Minibinder substitutions against an NAD(P)-binding domain-containing protein

The target was an NAD(P)-binding domain-containing protein, with this sequence used: MTVLVLGATGATGRLLVEQLLNRGHQVRVIVRSRDRLPEAVINHPDVTIVEASLLELSHEELGQHVTGCEGVACCLGHNLTFKGLFGHPMRLVTEATRRICQAIEQSKPEKRVKYVLMNTAGNQNRDLDETATFANRFVVGLLRWTLPPHVDNEQASDVLRQEIGKNNPSLSWAVVRPDSLVDRAETSAYDIHPSPTRDPIFNAGTTNRINVAHFMADLITNDAIWGKWVGQMPVIYSHEAK

The starting binder was a 78-residue minibinder: SFNPREQAQLDLFDTVLEAYVHMVKGYGPIDVEADRGTWAARLKEILRAAAAANGMNPDKFDDALDALIDKHLDKLAQ

Computed backbone of the complex, before any changes:
């Protein structure tokens, strides 16, 4: 299958590209500069590189890049300086999600496209009654008032939950919510839950980035795993040694 | 000086700010010095409002909040 990966130069996105290629799939990436990709990826016969700024592509160009993709994975992160925190642009992930989903709808695919968004356990799934203490709500209030990337993460998942919904004929979606990210060289055991089983603010668990990439690849490439988590926002925790 | 209830409020703010810094670090590299004044002012506004909601005079906390916020913003600059 062909999978479009957004944020492919980022820490998780690079691992996801590798996972998909190792599984024998074709990967399309949209990156500002190909030089930010590993040489093995640049030279890989199953990689297609679109060198462009995602938000500067026309609707027609974006439609061309999603055509033929059976899955899309969004690993876009925020690399904002504090100078840009309260300026433009503050809705990178939200706008990318909205524009890609619109392009998928306009392409009228024969099979529903799988859209997987990487997010965070700190963003509640409002379709479920995920209980928050007063202290949690206070910290979230500080985040919303002072950190536009947090609001962008909330709004990006809201695009999928509220604007796309669960009955869209062109695409279906899942949101992956890692807790505190840790870098490890190899995949390991991890648990997946519909909602946090740990307080992501005051008692966070950990998630290895390579396991996030492994689970996102599983979601896209395995229909049974997709069927279990479609329309949900699963939380992932890596097992720790000890 | 602060009475025990007021000190407990400051201790709670310290705990909340520690958790806030943990969450902010999860969003990636941030140059705290570029917008430090604006960031500190927004945090202080909320913490003052919380003190007032608990029946305390927020003006009494101004210097302590400035020091507490600076301490935690320095952790982001590490």
């Amino acid at each position: 299958m062909t999978v479009l990966v957004l944020g492919a130069t980022g820490a998780t996105g690079r691992l996801l590209v590798e996972q998909l290629l190792n599984r024998g799939h074709q990967v399309r990436v949209i990156v500002r500069s190909r030089d930010r990709l590993p040489e093995a990826v640049i030279n890989h016969p199953d990689v297609t590189i679109v060198e462009a700024s995602l938000l500067e592509l026309s609707h027609e160009e974006l439609g061309q890049h999603v055509t033929g993709c059976e899955g899309v994975a969004c690993c876009l992160g925020h690399n904002l300086t504090f100078k840009g925190l309260f300026g433009h642009p503050m809705r990178l992930v939200t706008e990318a999600t909205r524009r890609i989903c619109q392009a998928i709808e306009q392409s009228k695919p024969e099979k529903r496209v799988k859209y997987v968004l990487m997010n965070t356990a700190g963003n509640q799934n409002r379709d479920l009654d995920e209980t928050a203490t007063f202290a949690n709500r206070f910290v979230v209030g500080l985040l919303r008032w002072t950190l536009p990337p947090h609001v962008d993460n909330e709004q990006a998942s809201d695009v999928l939950r509220q604007e796309i919904g669960k009955n869209n004929p062109s695409l279906s979606w899942a949101v992956v919510r890692p807790d505190s990210l840790v870098d490890r060289a190899e995949t390991s055991a991890y648990d997946i839950h519909p909602s946090p089983t740990r307080d992501p603010i005051f008692n966070a668990g950990t998630t290895n980035r390579i396991n996030v990439a492994h689970f996102m690849a599983d979601l896209i490439t395995n229909d049974a795993i997709w069927g279990k988590w479609v329309g949900q926002m699963p939380v992932i925790y890596s097992h720790e040694a000890k | 000086s602060f009475n025990p209830r007021e000190q407990a409020q400051l201790d709670l703010f310290d705990t909340v700010l520690e958790a806030y810094v943990h969450m902010v670090k999860g969003y990636g590299p941030i140059d705290v010095e570029a917008d430090r004044g604006t960031w500190a002012a927004r945090l202080k506004e909320i913490l003052r409002a919380a003190a007032a909601a608990n029946g305390m005079n927020p003006d009494k906390f101004d210097d302590a909040l400035d020091a507490l916020i600076d301490k935690h913003l320095d952790k982001l600059a590490q």

All structures and changes in binding were predicted by computer, not measured in the lab.

If tested, the D35N mutant was expected to come out ahead of the starting design. In the binder's second helix, Asp35 had rested against target Phe82, while Asn35 also reached Leu85 and Phe86. Binder Arg42 gained contact with target Thr146. A neutral amide probably suited this hydrophobic patch better than a carboxylate, which is costly to remove from water. The mutant became the incumbent.

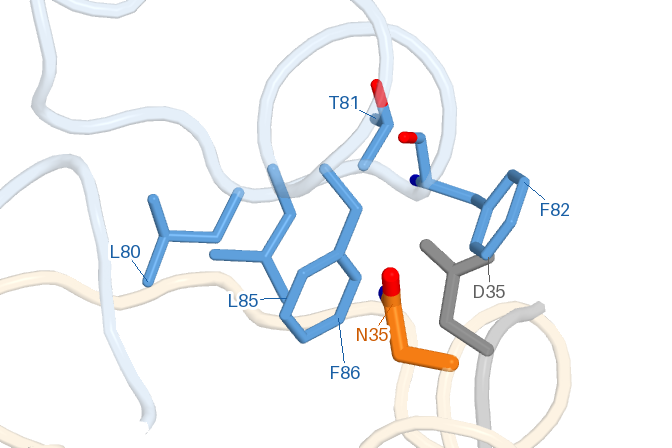
D35N, with the old binder laid onto the new pose, showing the old side chain in gray, the new in orange and target residues including Phe82, Leu85 and Phe86 in blue. Only one of the repeated predictions is pictured each time, with dashes for its possible hydrogen bonds; the description keeps to bonds found in a majority of the models.

With P29S present, the binder's predicted hold loosened sharply. Pro29, in a binder loop, had packed against target Ala11, whereas serine only grazed target Leu80. Proline restricts the backbone, so its loss may have cost the loop its shape as well as a contact. Pro29 stayed.

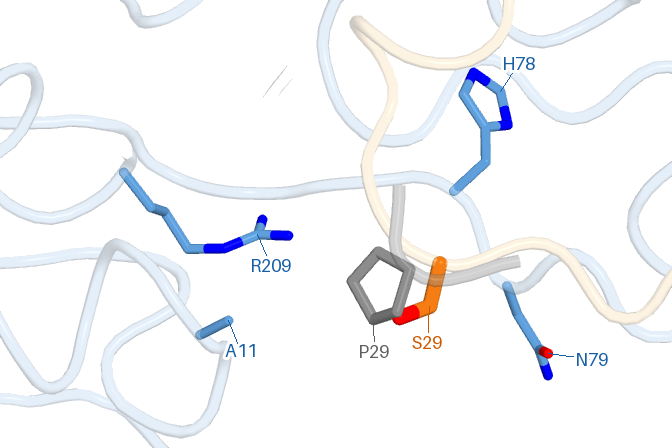
P29S near target Ala11, His78, Asn79 and Arg209.

K25G was evaluated next and computed to bind more weakly than the incumbent. Lys25, in the binder's first helix, had lain against target Ser180 and shared a backbone-to-backbone hydrogen bond with Leu181. Glycine made no lasting contact, and binder Arg42 came away from target Thr146. The side chain may have helped position the backbone for that bond.

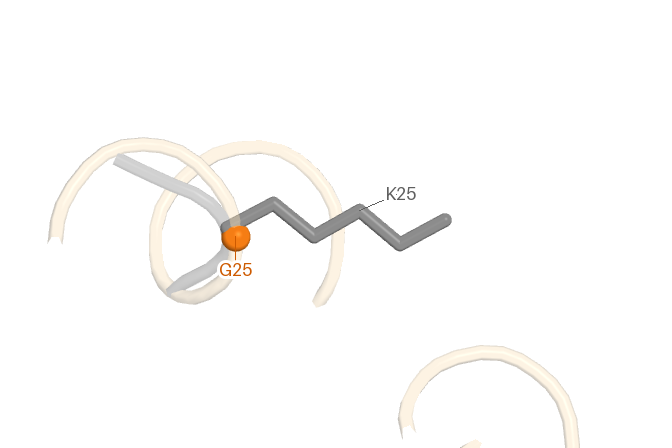
K25G, with the old binder laid onto the new pose and no target residue near enough to draw.

The Y27Q mutant looked like a far worse binder than the incumbent in the prediction. Tyr27, in the binder's first helix, had fitted among target Thr120, Leu147, Pro149, His150 and Asn153, hydrogen bonding to His150. Glutamine retained only the Leu147 contact. Although it can form hydrogen bonds, it apparently could not replace the broad, rigid ring.

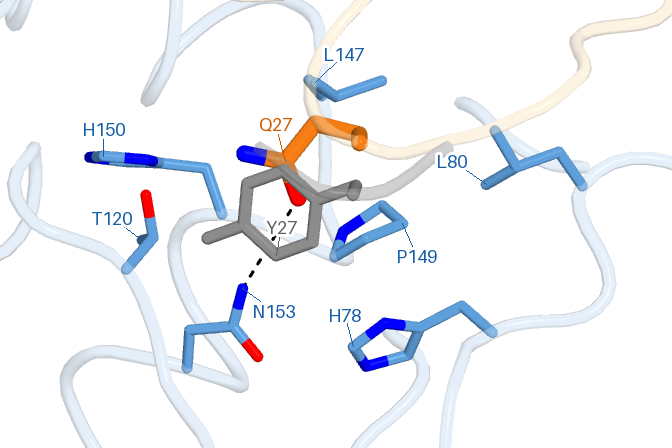
Y27Q among target Thr120, Leu147, Pro149, His150 and Asn153.

In a test, H22R would have been expected to fall behind the incumbent. From the binder's first helix, His22 had touched target Asp179, Ser180, Pro200 and Ala204, with hydrogen bonds to Asp179 and the Gly205 backbone. Arginine merely brushed target Ile201 and Phe202, and binder Arg42 lost target Thr146. Despite the nearby acid, a compact ring seemed to fit better than a long, positive side chain.

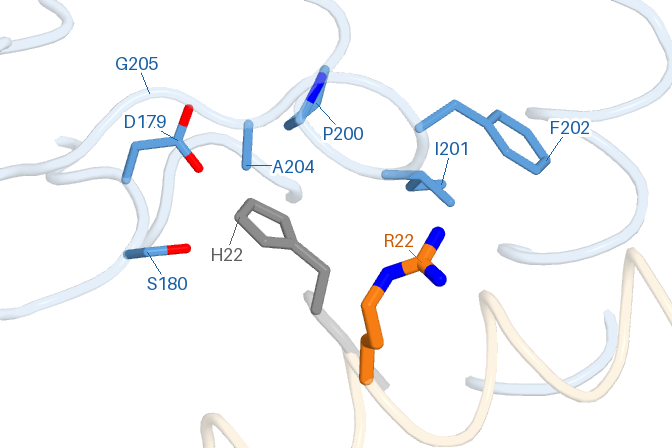
H22R beside target Asp179, Ser180, Pro200, Ile201 and Phe202.

Once N35H was in place, the modelled grip on the target weakened. Histidine kept asparagine's contacts with target Leu85 and Phe86 but traded Phe82 for Lys83. Elsewhere, binder Thr15 met target Ile201, the backbone of binder His22 hydrogen bonded to target Ser180, and binder Tyr27 to target Thr120, while binder Arg42 left target Thr146. These mixed changes did not clearly explain the decline.

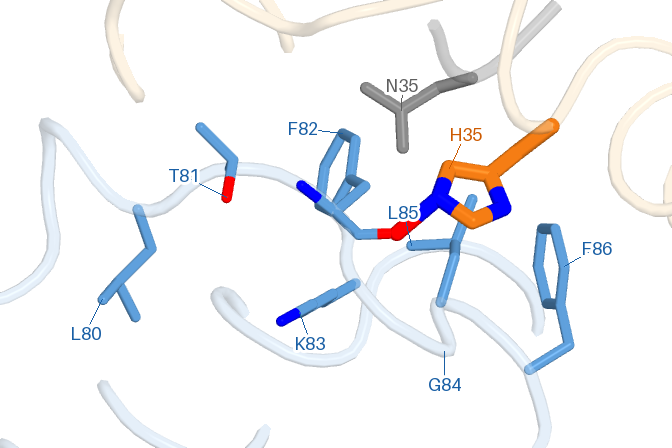
N35H with target Phe82, Lys83, Leu85 and Phe86.

On evaluation, N35R gave weaker predicted binding than the incumbent. Where binder Asn35 had spanned target Phe82, Leu85 and Phe86, arginine reached only Phe86. Taken with the original aspartate, this suggested that the patch was a poor home for either charge. Asn35 was retained.

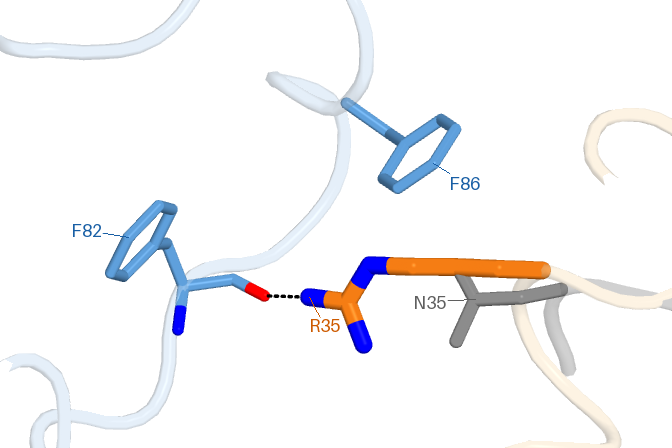
N35R near target Phe82 and Phe86, with the old binder laid onto the new pose.

As modelled, the K25L mutant appeared to be a poorer binder than the incumbent. Like glycine, leucine lost the contact with target Ser180 and the backbone bond to Leu181, although binder Glu45 gained packing against target Trp145. Leucine favors helices, so flexibility alone could not account for both results. Lysine's reach or polar tip probably mattered.

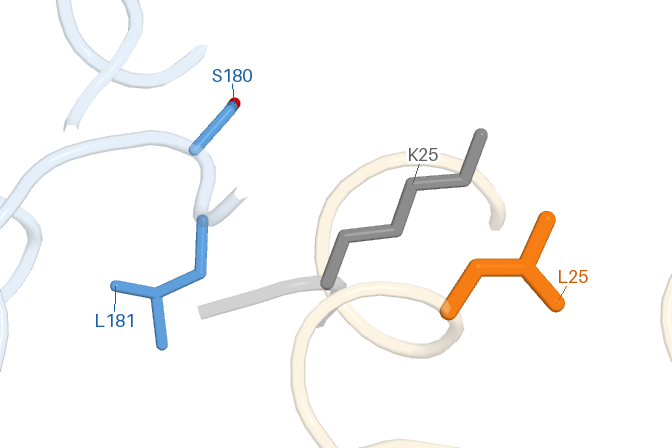
K25L next to target Ser180 and Leu181.

Had L47W been tested, the expectation was that it would trail the incumbent by a wide margin. Both leucine and tryptophan packed against target Phe138 from the binder's second helix, so the contacts offered no explanation. The larger ring may have crowded the interface or the binder's own core.

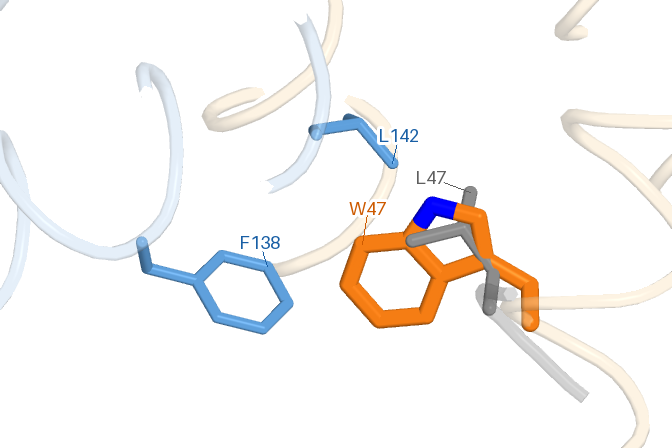
L47W with target Phe138 and Leu142.

With Y27D, the computed hold on the target slackened greatly. No reliable bound arrangement emerged to compare with binder Tyr27's packing around target Leu147 and Pro149 and its hydrogen bond to His150. A short, charged side chain presumably could not fill the ring's place, in keeping with the glutamine result.

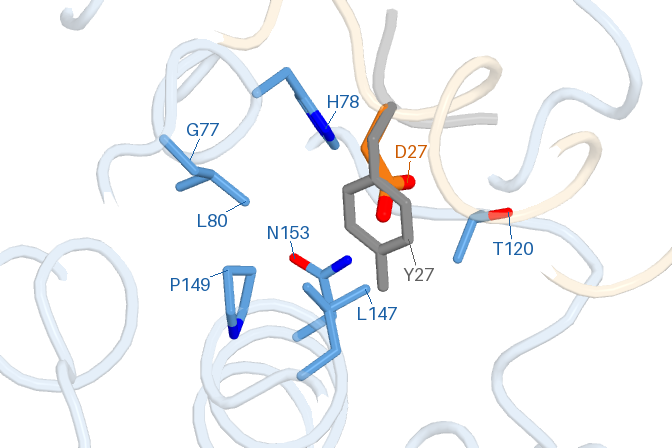
Y27D with target Leu80, Thr120, Leu147, Pro149 and Asn153.

Y20V was assessed and predicted to bind far more weakly than the incumbent. Tyr20, in the binder's first helix, had covered target Leu142 and Leu143 and hydrogen bonded to Thr146. The mutant could not be placed on the target with confidence. Valine is short, has no side-chain hydrogen bonding and is a modest helix former, any of which might have contributed.

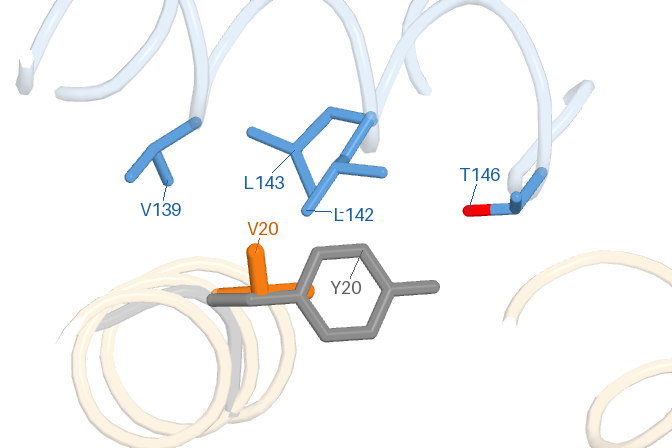
Y20V, laid onto the earlier design's pose, with target Val139, Leu142, Leu143 and Thr146.

The Y20W mutant looked, by prediction, like a better binder than the incumbent. Tryptophan preserved tyrosine's contacts with target Leu142 and Leu143 and the hydrogen bond to Thr146, and also packed against that threonine. Binder Val16 gained target Leu142, and binder His22 gained target Ile201 and a hydrogen bond to the Pro200 backbone, while binder Asn35 lost target Phe86. The indole probably covered more of the hydrophobic helix while still supplying a donor. Y20W joined D35N in the incumbent.

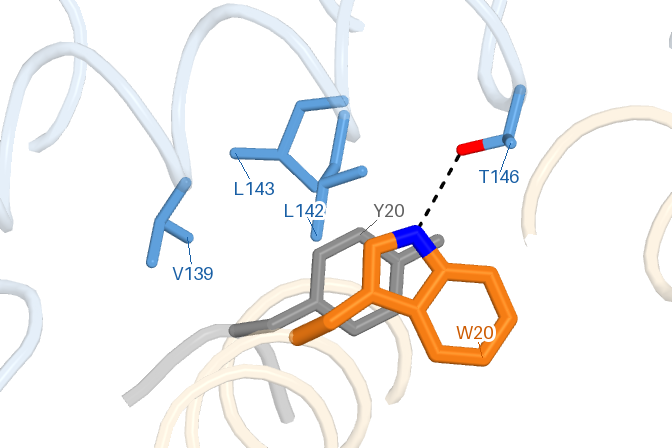
Y20W facing target Val139, Leu142, Leu143 and Thr146.

If put to the test, M23F was expected to finish far behind the new incumbent. Met23, in the binder's first helix, had touched target Leu143 and Ile201. Phenylalanine added target Gly122, His150 and Pro200, but binder His22 lost its bond to Pro200 and its contact with Ile201. The rigid ring may have been too bulky for a space that flexible methionine fitted, so touching more residues did not mean fitting better.

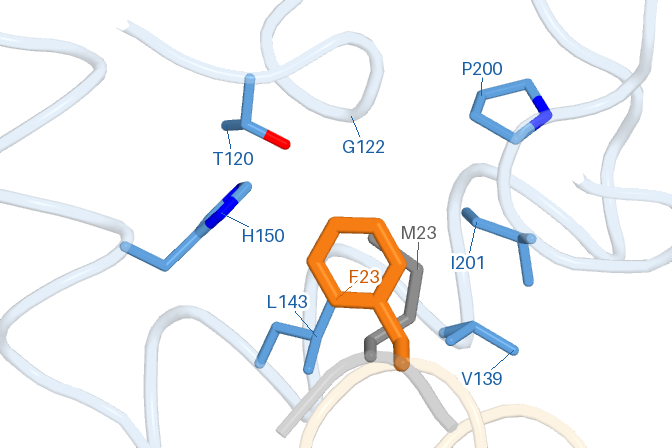
M23F among target Gly122, Leu143, His150, Pro200 and Ile201.

With E45F present, the predicted hold stayed about the same. Either side chain lay against target Trp145 from the binder's second helix, and the backbone of binder Arg42 gained a hydrogen bond to that tryptophan. An aromatic partner seemed to add little here, and the incumbent kept Glu45.

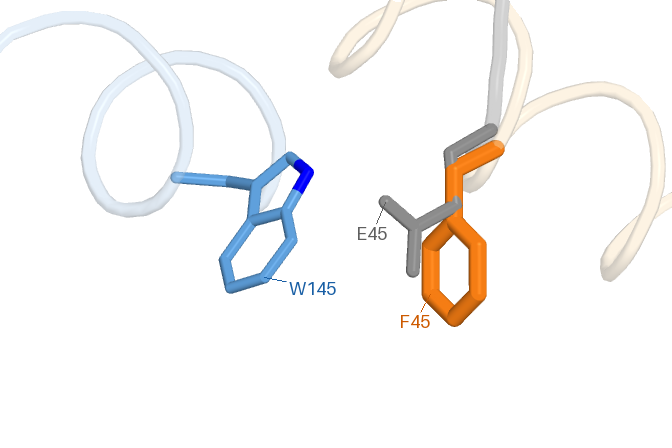
E45F alongside target Trp145.

When N35F was evaluated, its computed binding was about as strong as the incumbent's. Binder Asn35 by now hydrogen bonded to the target's Leu80 backbone and touched Leu85. Phenylalanine gave up the bond and spread over target Thr81, Phe82, Leu85 and Phe86. Binder Val16, Thr38 and Trp39 lost target Leu142, Phe86 and Leu85, respectively. Gains and losses plausibly cancelled, and the substitution was not kept.

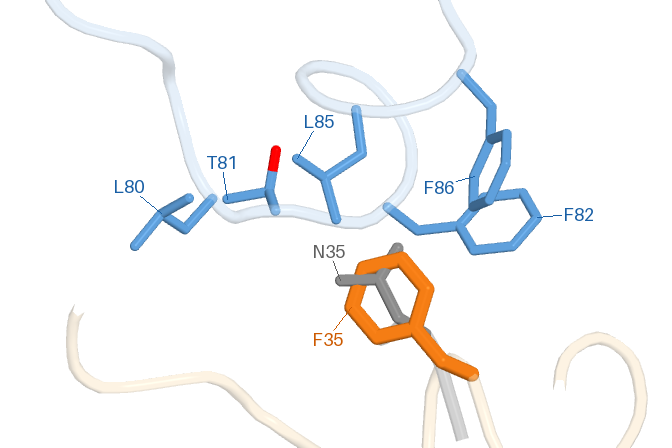
N35F by target Leu80, Thr81, Phe82, Leu85 and Phe86.

N35R, repeated with binder Trp20 present, looked like a worse binder than the incumbent in the prediction. Arginine kept the hydrogen bond to the target's Leu80 backbone but not the Leu85 contact. Binder Trp39 also lost target Leu85, and binder Thr38 and Arg42 lost target Phe86. The long, charged side chain seemed to unsettle neighboring packing.

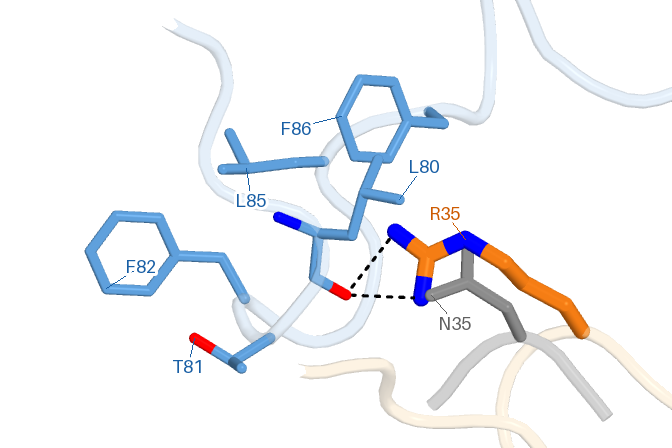
N35R with target Leu80, Thr81, Phe82, Leu85 and Phe86.

A test of L47K was predicted to place it far below the incumbent. Binder Leu47 had packed against target Phe138, whereas lysine made no consistent contact with the target. Together with the tryptophan result, this pointed to a position needing both hydrophobicity and moderate size.

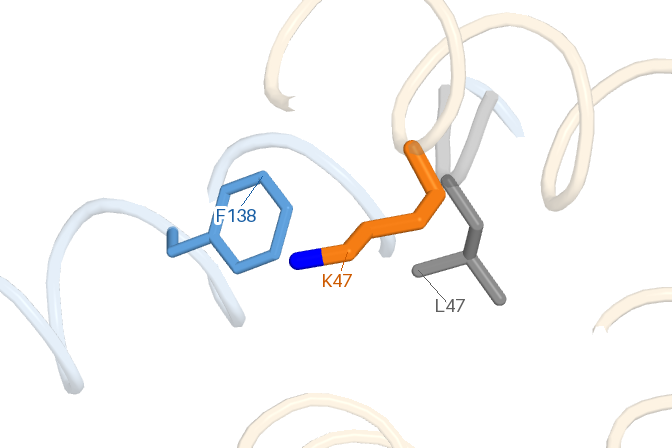
L47K with target Phe138.

Provided A19G was present, the binder's hold was predicted to tighten. Ala19, in the binder's first helix, had pressed against target Val139 and Phe202, while glycine only skimmed these and Ile201. Binder Phe13 gained target Phe138 and binder Thr15 gained target Phe202, as binder Glu45 and Ile46 lost target Trp145 and Phe138, respectively. Removing the methyl group may have let the first helix settle more favorably, outweighing glycine's usual cost in a helix. The substitution was kept.

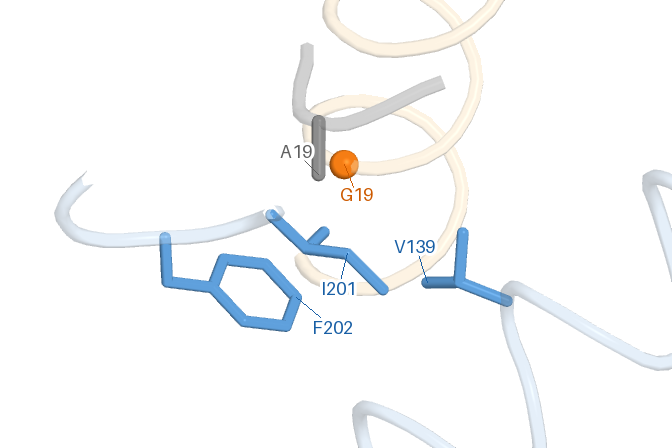
A19G opposite target Val139, Ile201 and Phe202.

The best design carried A19G, Y20W and D35N. It was predicted to bind far better than the starting design, with a confidently modelled interface. Its sequence was: SFNPREQAQLDLFDTVLEGWVHMVKGYGPIDVEANRGTWAARLKEILRAAAAANGMNPDKFDDALDALIDKHLDKLAQ

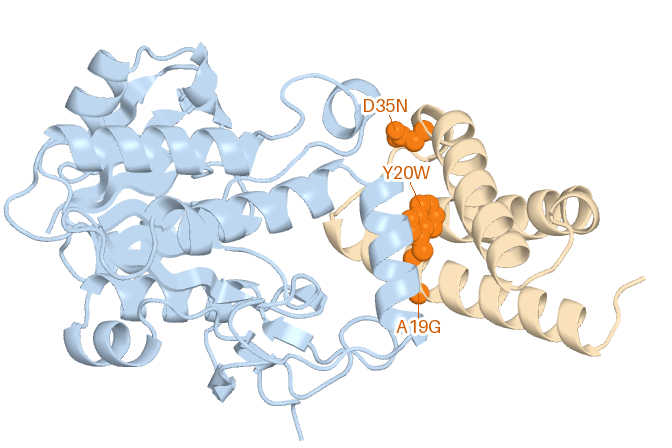
The whole final complex, with the target in pale blue, the binder in pale orange and the A19G, Y20W and D35N positions as orange spheres.

The predictions favored a largely hydrophobic binder face with aromatic residues that also made hydrogen bonds. Binder position 20 did best with tryptophan, over target Leu142, Leu143 and Thr146. Position 27 favored tyrosine, which in the best design packed against target Leu80, Leu147, Pro149 and His150 and bonded to His150 and Asn153. Flexible methionine suited binder position 23, and medium-sized leucine suited position 47. Several binder residues that were never varied completed the face: Leu12, Phe13, Val16 and Ala50 surrounded target Phe138, Leu43 and Ile46 met target Leu142, and Trp39 and Arg42 packed against target Phe86 while bonding to the backbone of Thr146 and Trp145, respectively.

Elsewhere on the binder, the predictions preferred glycine to alanine at 19 and histidine to arginine at 22. They also favored keeping Lys25 and Pro29, although neither was among the best design's steady contacts. Position 35 accepted asparagine or phenylalanine about equally, as position 45 did glutamate or phenylalanine. They disfavored aspartate, arginine and histidine at 35, and weighed most heavily against smaller non-aromatic side chains at 20 or 27, bulky rings at 23 or 47, lysine at 47 and serine in place of the loop proline.